How does an antibody grip a helical surface where oily side chains sit right beside charged ones? The nonpolar parts are best covered, yet burying a polar group without a partner costs energy. That is the problem posed by this target, a Shewanella protein containing an antitoxin Xre/MbcA/ParS-like toxin-binding domain.

The target sequence: MSTAHTNYQELKNALKCFFSVEEQMYLIPILLSWAGNAEKAMFWFNHQKIPAFGGQTAKLVCENGNQTLFMEYIHSAELGGYA

The starting binder, an antibody Fv: VH: QVQLVQSGAEVKKPGASVKVSCKASGYTFPYSVDSWVRQAPGQGLEWMGVIITPDNIIYAQKLQGRVTMTTDTSTSTAYMELRSLRSDDTAVYYCARMLGFGIYVWGQGTTVTVSS VL: DIQMTQSPSSLSASVGDRVTITCRASEDINYFLSWYQQKPGKAPKLLIYAAELLYTGVPSRFSGSGSGTDFTLTISSLQPEDFATYYCQQFSKYTTFGQGTKLEIK

Folding the sequences together gives this model.
């Protein structure tokens, strides 16, 4: 599916500016699972305001250099989400 | 990136136990987890279990009750112990590092031979 | 348990061929699938994670596609170093491997 292929590459490219290879490996599958597809994951990353960060989007949190706090937020949500 | 180095080959008799070690060196991504996989001669890969946290370990149902997986954070070493060995436990045992729904680092493998 | 069935179990191909290997899950596993390459006497190596994402350092001739139950690994132009056994692995409910696909030189 060519559209799905293009959307995955766009998501990966959007995250490469902020995250290491291992961070991308961790984040991308989680964001795909939460959002349903890469296009929605990108929308979430760029536009969804996150209450835990005072209404900042994930993108703004990362642009401000707070990638470590963002990773901790994602990890806490995943652990709290199962067993 | 992290590298995984396993203990050496073992030869055991049926009914014995084996404990394989897996020492991690280099950078370990904090949200990656330890897992173990085995492969009998000429066969495919078989998942054995995963250590989500030291207090949350999930074992493959087939091995439940015979396997114990532990970690020692002070030495960066994971352990897998398999008890009550049978001949069909003869395999190469791999430690593995899981991240993002994939095993991105594998140990070199430890051959365990169970024979009378 | 989710069963993973690979097709074919083995195949012969020539250098330069386009090769396709499939993996089918017994139930929906979303994107939670990885592909591995294993050469004799060696540990497996990760090729693809999340069904379609190429792992770092893996040549671009490898690609993955699919979601849900049907997944494909493609090698666009086979190289001599690609003769190996290939495995898929699901991560949706615990984890299980496919039975493997052996790719041999013709």
């Amino acid at each position: 599916m060519s559209t799905a292929h293009t959307n995955y590459q766009e998501l990966k490219n959007a995250l490469k500016c902020f995250f290491s290879v291992e961070e991308q490996m961790y984040l991308i599958p989680i964001l795909l699972s939460w959002a349903g597809n890469a296009e929605k994951a990108m929308f979430w990353f760029n536009h969804q305001k996150i209450p835990a960060f005072g209404g900042q989007t994930a993108k703004l949190v990362c642009e401000n250099g707070n990638q470590t706090l963002f990773m901790e937020y994602i990890h806490s949500a995943e652990l709290g989400g199962y067993a | 990136q992290v590298q995984l180095v396993q203990s050496g080959a073992e030869v055991k008799k049926p009914g014995a136990s084996v404990k394989v070690s897996c020492k991690a060196s280099g950078y370990t991504f904090p949200y990656s987890v330890d897992s173990w996989v085995r492969q009998a001669p000429g066969q495919g890969l078989e998942w054995m279990g995963v250590i989500i946290t030291p207090d949350n370990i999930i074992y493959a149902q087939k091995l439940q009750g015979r396997v114990t997986m532990t970690t020692d954070t002070s030495t960066s070493t994971a352990y897998m112990e398999l008890r009550s060995l049978r001949s069909d436990d003869t395999a190469v045992y791999y430690c593995a590092r899981m991240l993002g729904f994939g095993i991105y680092v594998w140990g070199q493998g430890t051959t365990v031979t169970v024979s009378s | 348990d989710i069963q993973m069935t690979q097709s074919p179990s083995s195949l012969s191909a020539s250098v330069g061929d386009r090769v396709t290997i499939t993996c089918r899950a017994s139930e929906d596993i979303n994107y939670f699938l990885s592909w591995y390459q294993q050469k004799p006497g060696k540990a497996p190596k990760l090729l693809i994670y999340a069904a379609e994402l190429l792992y770092t350092g893996v040549p671009s001739r490898f690609s993955g596609s699919g979601s849900g139950t049907d997944f494909t690994l493609t090698i666009s132009s086979l190289q001599p170093e690609d003769f190996a056994t290939y495995y898929c692995q699901q991560f949706s409910k615990y984890t299980t491997f496919g039975q493997g696909t052996k790719l041999e030189i013709k």

Numbering runs sequentially along each chain. Nothing here is measured in a lab: every structure and outcome comes from computational prediction. Each trial makes one swap in the working design, the best so far, and is compared with it.

We begin with light-chain Glu52 to Arg. This CDR-L2 glutamate hydrogen-bonds to target His5 and rests against Tyr8. The predicted verdict is a greatly impaired binder. No reliable binding pose emerges, but reversing the charge plausibly removes a hydrogen-bond acceptor and puts a cation near target Lys12.

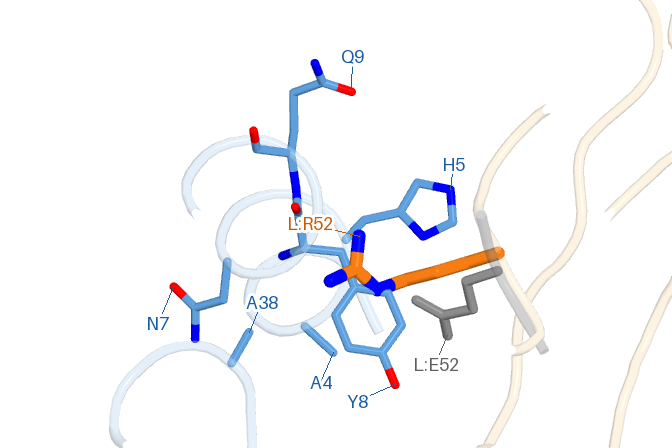
Light-chain Glu52 to Arg, overlaid on the earlier pose near target His5, Tyr8 and Gln9, with the old side chain gray, the new one orange and target residues blue. Here and below, any dashes link polar atoms that lie close in one sampled model; the description keeps to bonds found in a majority of the models.

Heavy-chain Leu99 to Ser alters a CDR-H3 residue nestled against target Glu22, Met25 and Tyr26. The variant will presumably bind far more weakly. Its placement is uncertain, and small, polar serine probably leaves bare the surface that leucine covers.

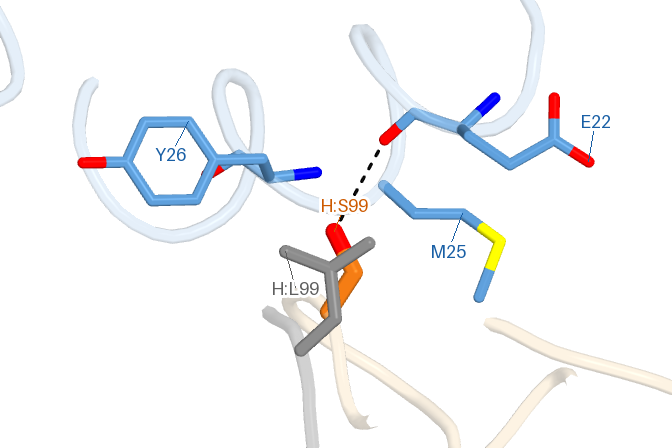
Heavy-chain Leu99 to Ser, beside target Glu22, Met25 and Tyr26.

Next door, heavy-chain Gly100 to Asn adds a side chain where the loop only grazes target Met25 and Pro29. This variant probably binds much less strongly. With no dependable pose, we can only infer that space is tight or that the loop needs glycine's flexibility.

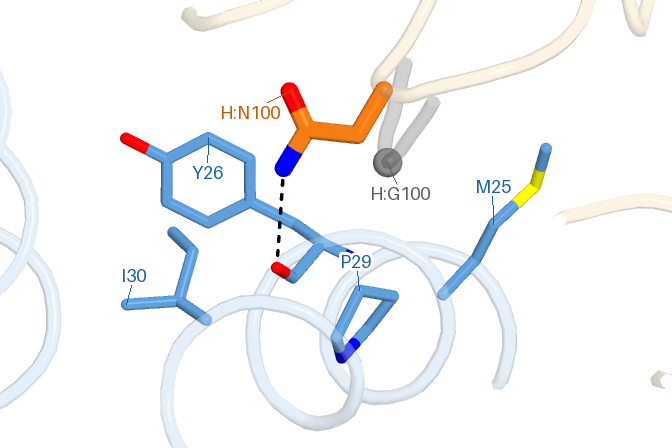
Heavy-chain Gly100 to Asn, near target Met25, Tyr26 and Pro29.

Heavy-chain Tyr31 to Asn replaces a CDR-H1 ring lying against target Tyr26, Met71 and His75. Should this swap be made, recognition is predicted to deteriorate sharply. The complex cannot be modelled with confidence; a short amide likely fails to span these separate stretches of the target.

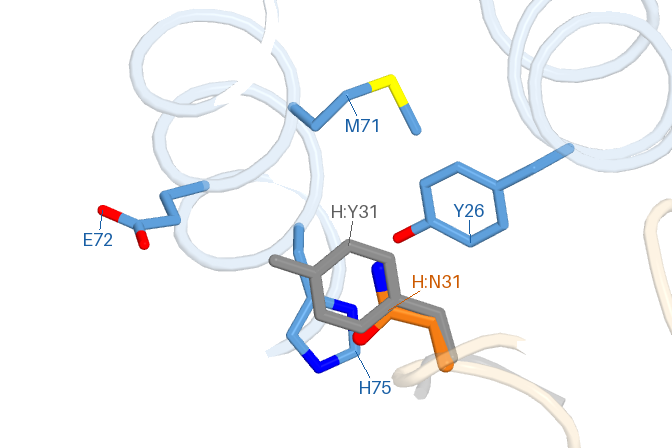
Heavy-chain Tyr31 to Asn, overlaid on the earlier pose by target Tyr26, Met71 and His75.

Heavy-chain Phe29 to Tyr adds a hydroxyl to a CDR-H1 ring that contacts target Glu22, Glu23 and Tyr26. The prediction is a less potent binder. No trustworthy pose results, though the position may prefer a wholly nonpolar side chain, even beside glutamates.

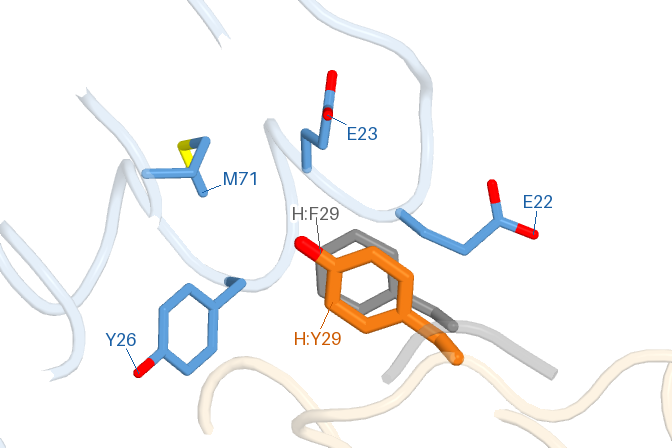
Heavy-chain Phe29 to Tyr, among target Glu22, Glu23 and Tyr26.

Light-chain Leu54 to Ala trims a CDR-L2 residue that just brushes target Lys12. Predicted affinity stays put. The alanine hydrogen-bonds to Lys12 through the backbone, and the leucine side chain seems to contribute little. The working design keeps leucine.

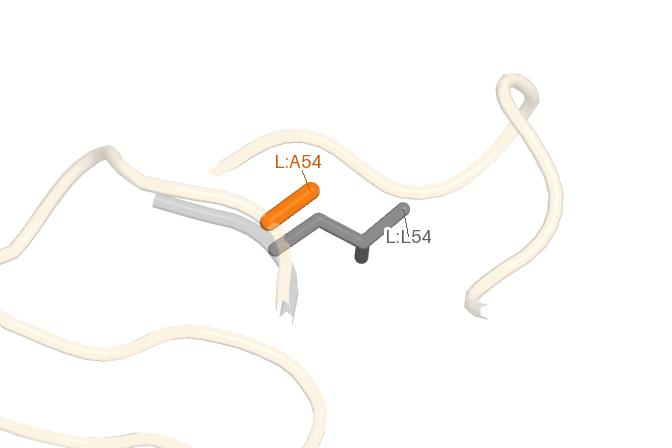
Light-chain Leu54 to Ala, with no target residue close enough to be drawn.

Heavy-chain Phe29 to Ser removes the ring from its place against target Glu22, Glu23 and Tyr26. The computed verdict is an impaired binder, again without a clear pose. Both a larger and a smaller hydroxyl-bearing residue fall short, suggesting that phenylalanine's size and nonpolar character suit this spot.

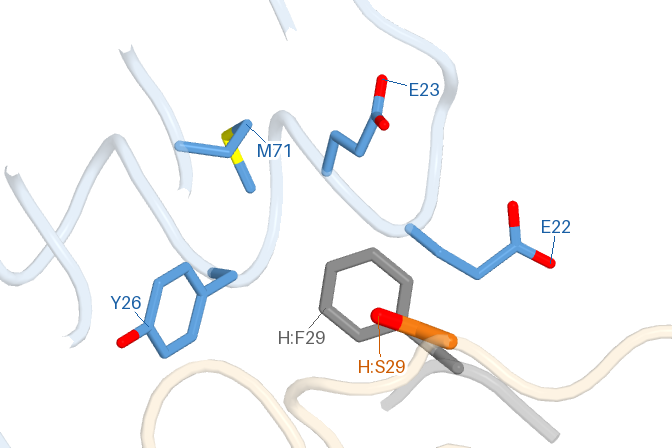
Heavy-chain Phe29 to Ser, among target Glu22, Glu23 and Tyr26.

Light-chain Ala50 to Arg enlarges a CDR-L2 residue in faint contact with target Tyr8 and Pro29. Expect far weaker binding than the working design's. The variant finds no convincing pose, perhaps because a long, charged chain cannot fit where a methyl group sits.

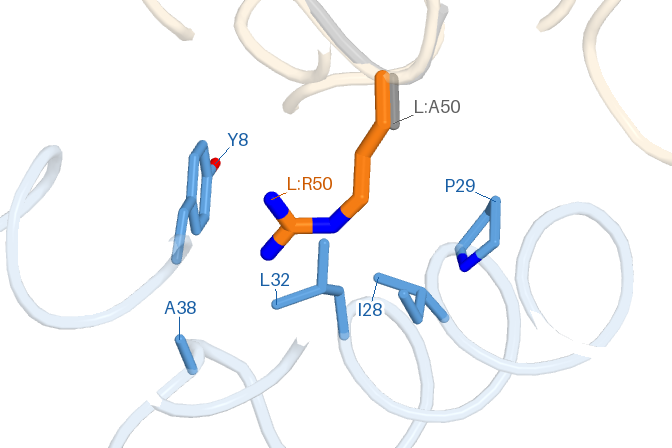
Light-chain Ala50 to Arg, overlaid on the earlier pose near target Tyr8, Ile28 and Pro29.

Heavy-chain Phe101 to Arg changes a CDR-H3 ring resting on target Pro29. The variant is predicted to bind more strongly and becomes the working design. Arginine forms a salt bridge with target Glu78 and lies against Gly81, hydrogen-bonding to its backbone, while light-chain Tyr31 picks up target Asn37. The likely advantage is reaching polar partners that phenylalanine cannot use.

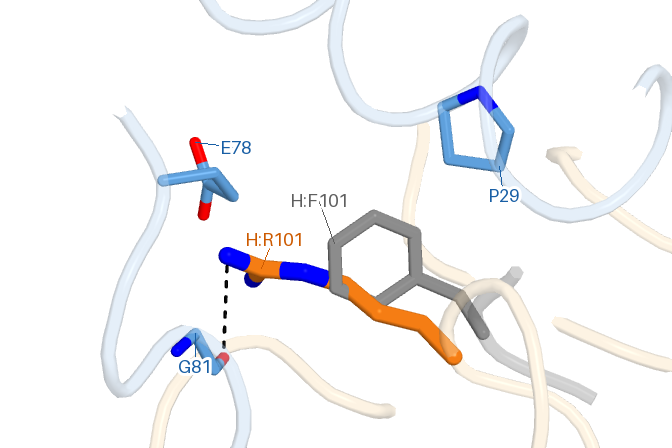
Heavy-chain Phe101 to Arg, with target Pro29, Glu78 and Gly81.

Light-chain Tyr49 to Phe takes the hydroxyl off a framework ring that touches target Met25. With this swap, modelled recognition improves, and it is carried forward. The ring now meets target Val21 too, so a nonpolar edge probably suits this oily patch.

The interface shifts as well. Light-chain Glu52 gains a salt bridge to target Lys12, light-chain Phe32 reaches target Leu32, and heavy-chain Arg101 settles on target Pro29. Lost are the contacts of heavy-chain Phe29 with target Tyr26 and light-chain Tyr31 with target Asn37, along with Arg101's bridge to Glu78, which therefore looks dispensable.

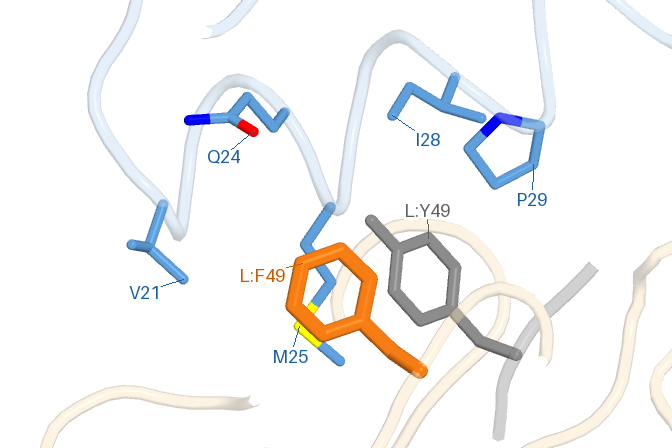
Light-chain Tyr49 to Phe, beside target Val21, Gln24 and Met25.

Light-chain Tyr55 to Trp enlarges a CDR-L2 ring that leans on target Val21 and hydrogen-bonds to Glu22. In the model, this makes the binder less potent. Tryptophan covers Val21 and Met25 but drops the hydrogen bond, and the salt bridge from light-chain Glu52 to target Lys12 disappears. Fresh packing, including light-chain Leu53 against target Tyr8 and Ile28, apparently fails to compensate.

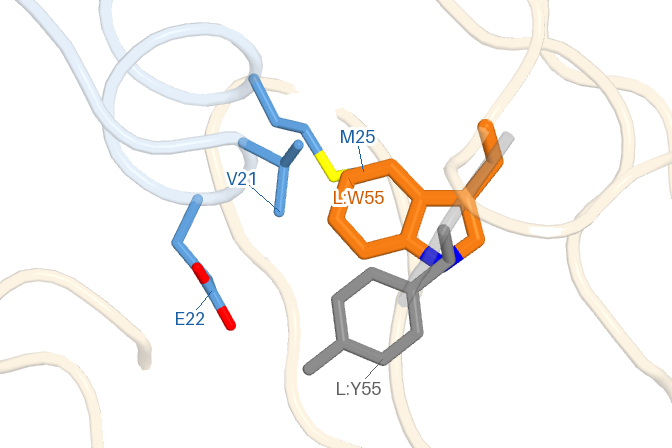
Light-chain Tyr55 to Trp, against target Val21, Glu22 and Met25.

Light-chain Leu53 to Asn puts an amide where a CDR-L2 leucine rests against target Lys12. Predicted affinity rises substantially, making this the working design. Asparagine keeps the Lys12 contact and adds a hydrogen bond to target Tyr8. A similarly sized side chain that can also satisfy a polar group seems a better match here.

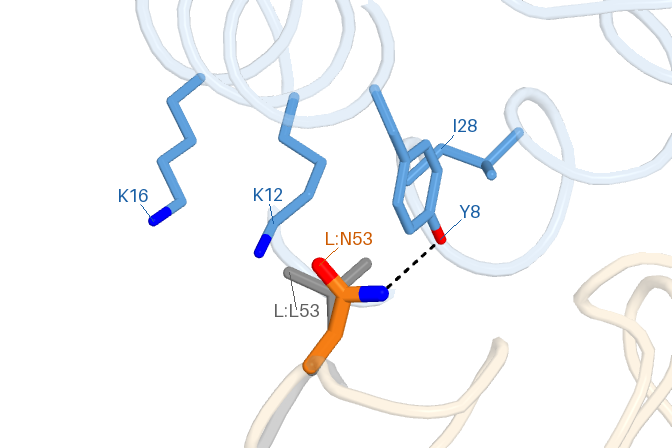
Light-chain Leu53 to Asn, near target Tyr8 and Lys12.

Light-chain Glu52 to Asp shortens an acid that now hydrogen-bonds to target His5 and Gln9, contacts Tyr8 and pairs with Lys12. The computed verdict is an equivalent binder, so glutamate stays. Aspartate loses His5 but retains the rest. Together with the arginine result, this suggests that negative charge matters more than reach.

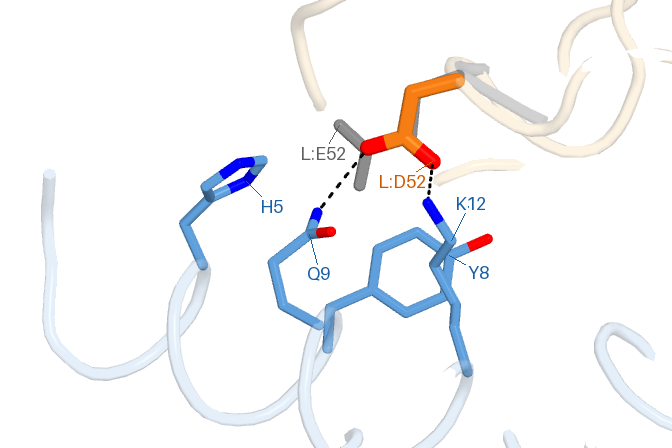
Light-chain Glu52 to Asp, with target His5, Tyr8, Gln9 and Lys12.

Light-chain Phe91 to Tyr adds a hydroxyl to a CDR-L3 residue with no consistent target contact. The variant will presumably bind far more weakly. Tyrosine hydrogen-bonds to target Ser33, while heavy-chain Arg101 leaves target Pro29 for Glu78 and Tyr82, regaining its salt bridge. These contacts do not readily explain so large a drop.

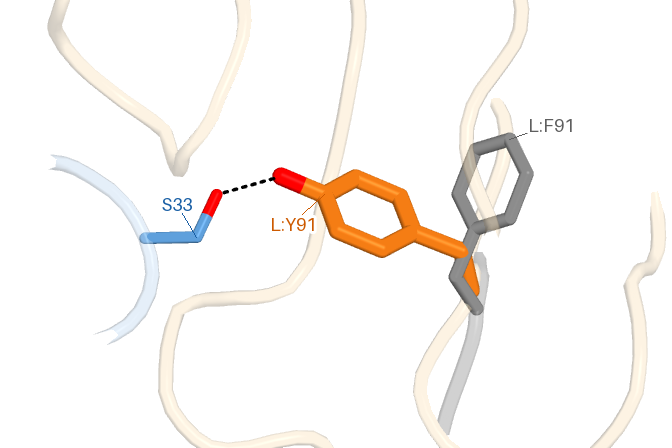
Light-chain Phe91 to Tyr near target Ser33, with the old binder overlaid on the new pose.

Heavy-chain Gly102 to Ile adds bulk where CDR-H3 skims target Met25. The variant probably binds about as strongly, and glycine is retained. Isoleucine and light-chain Tyr55 both gain contact with Met25, and light-chain Phe91 reaches target Pro29. However, heavy-chain Arg101 leaves Pro29 and Tyr55 stops packing against target Glu22, so gains and losses may cancel.

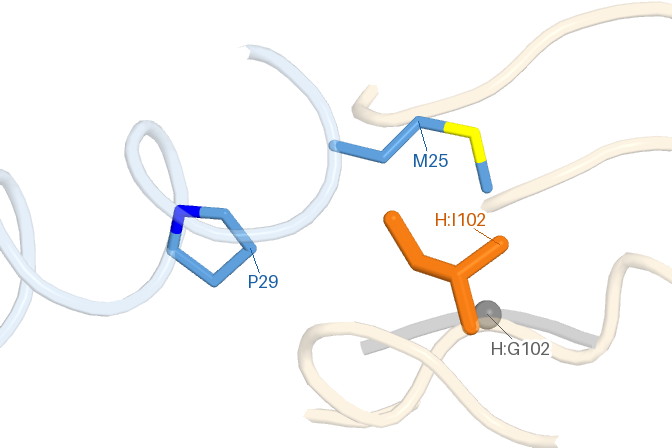
Heavy-chain Gly102 to Ile, near target Met25 and Pro29.

Heavy-chain Gly102 to Lys brings a charge to the same glancing contact with target Met25. Should this swap be made, predicted recognition deteriorates severely, and no credible pose remains. Since isoleucine is tolerated, the likelier trouble is lysine's charge or length beside a nonpolar patch.

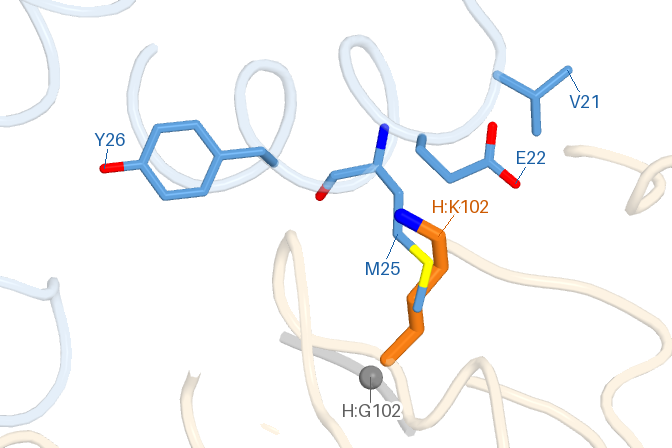
Heavy-chain Gly102 to Lys, overlaid on the earlier pose near target Val21, Glu22 and Met25.

The best design overall carries heavy-chain Phe101 to Arg, light-chain Tyr49 to Phe and light-chain Leu53 to Asn. It is predicted to bind far better than the starting antibody, with a confidently modelled interface.

Its sequence: VH: QVQLVQSGAEVKKPGASVKVSCKASGYTFPYSVDSWVRQAPGQGLEWMGVIITPDNIIYAQKLQGRVTMTTDTSTSTAYMELRSLRSDDTAVYYCARMLGRGIYVWGQGTTVTVSS VL: DIQMTQSPSSLSASVGDRVTITCRASEDINYFLSWYQQKPGKAPKLLIFAAENLYTGVPSRFSGSGSGTDFTLTISSLQPEDFATYYCQQFSKYTTFGQGTKLEIK

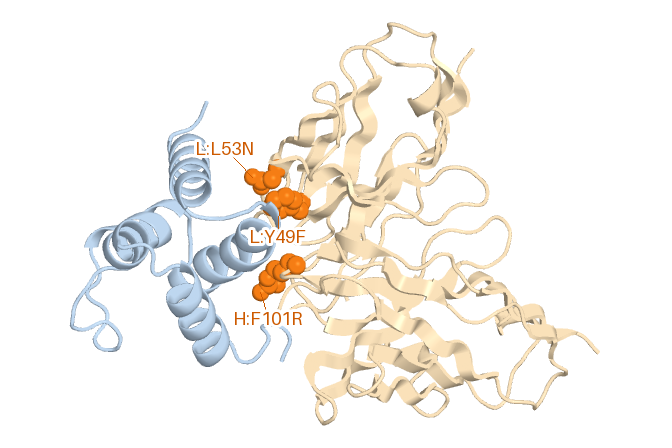
The final complex, with the target pale blue, the binder pale orange and side chains that differ from the start as orange spheres.

So what does this target want? Around its Val21, Met25 and Tyr26, the predictions favor nonpolar cover from heavy-chain Leu99 and light-chain Phe49. They favor aromatic rings at heavy-chain Phe29, against target Glu22 and Glu23, and at heavy-chain Tyr31, reaching target Met71 and His75. Light-chain Tyr55 supplies both packing and a hydrogen bond to target Glu22.

Along the target's His5, Tyr8, Gln9 and Lys12, the predicted preference turns polar: an acid at light-chain 52 and asparagine at light-chain 53. Arginine is favored over phenylalanine at heavy-chain 101, although its partners vary.

The predictions argue against positive charge at light-chain 50 and 52 or heavy-chain 102, against asparagine in place of heavy-chain Gly100, and against tryptophan at light-chain 55. They also disfavor adding a hydroxyl to heavy-chain Phe29 or light-chain Phe91, even where, as at 91, it makes a new hydrogen bond.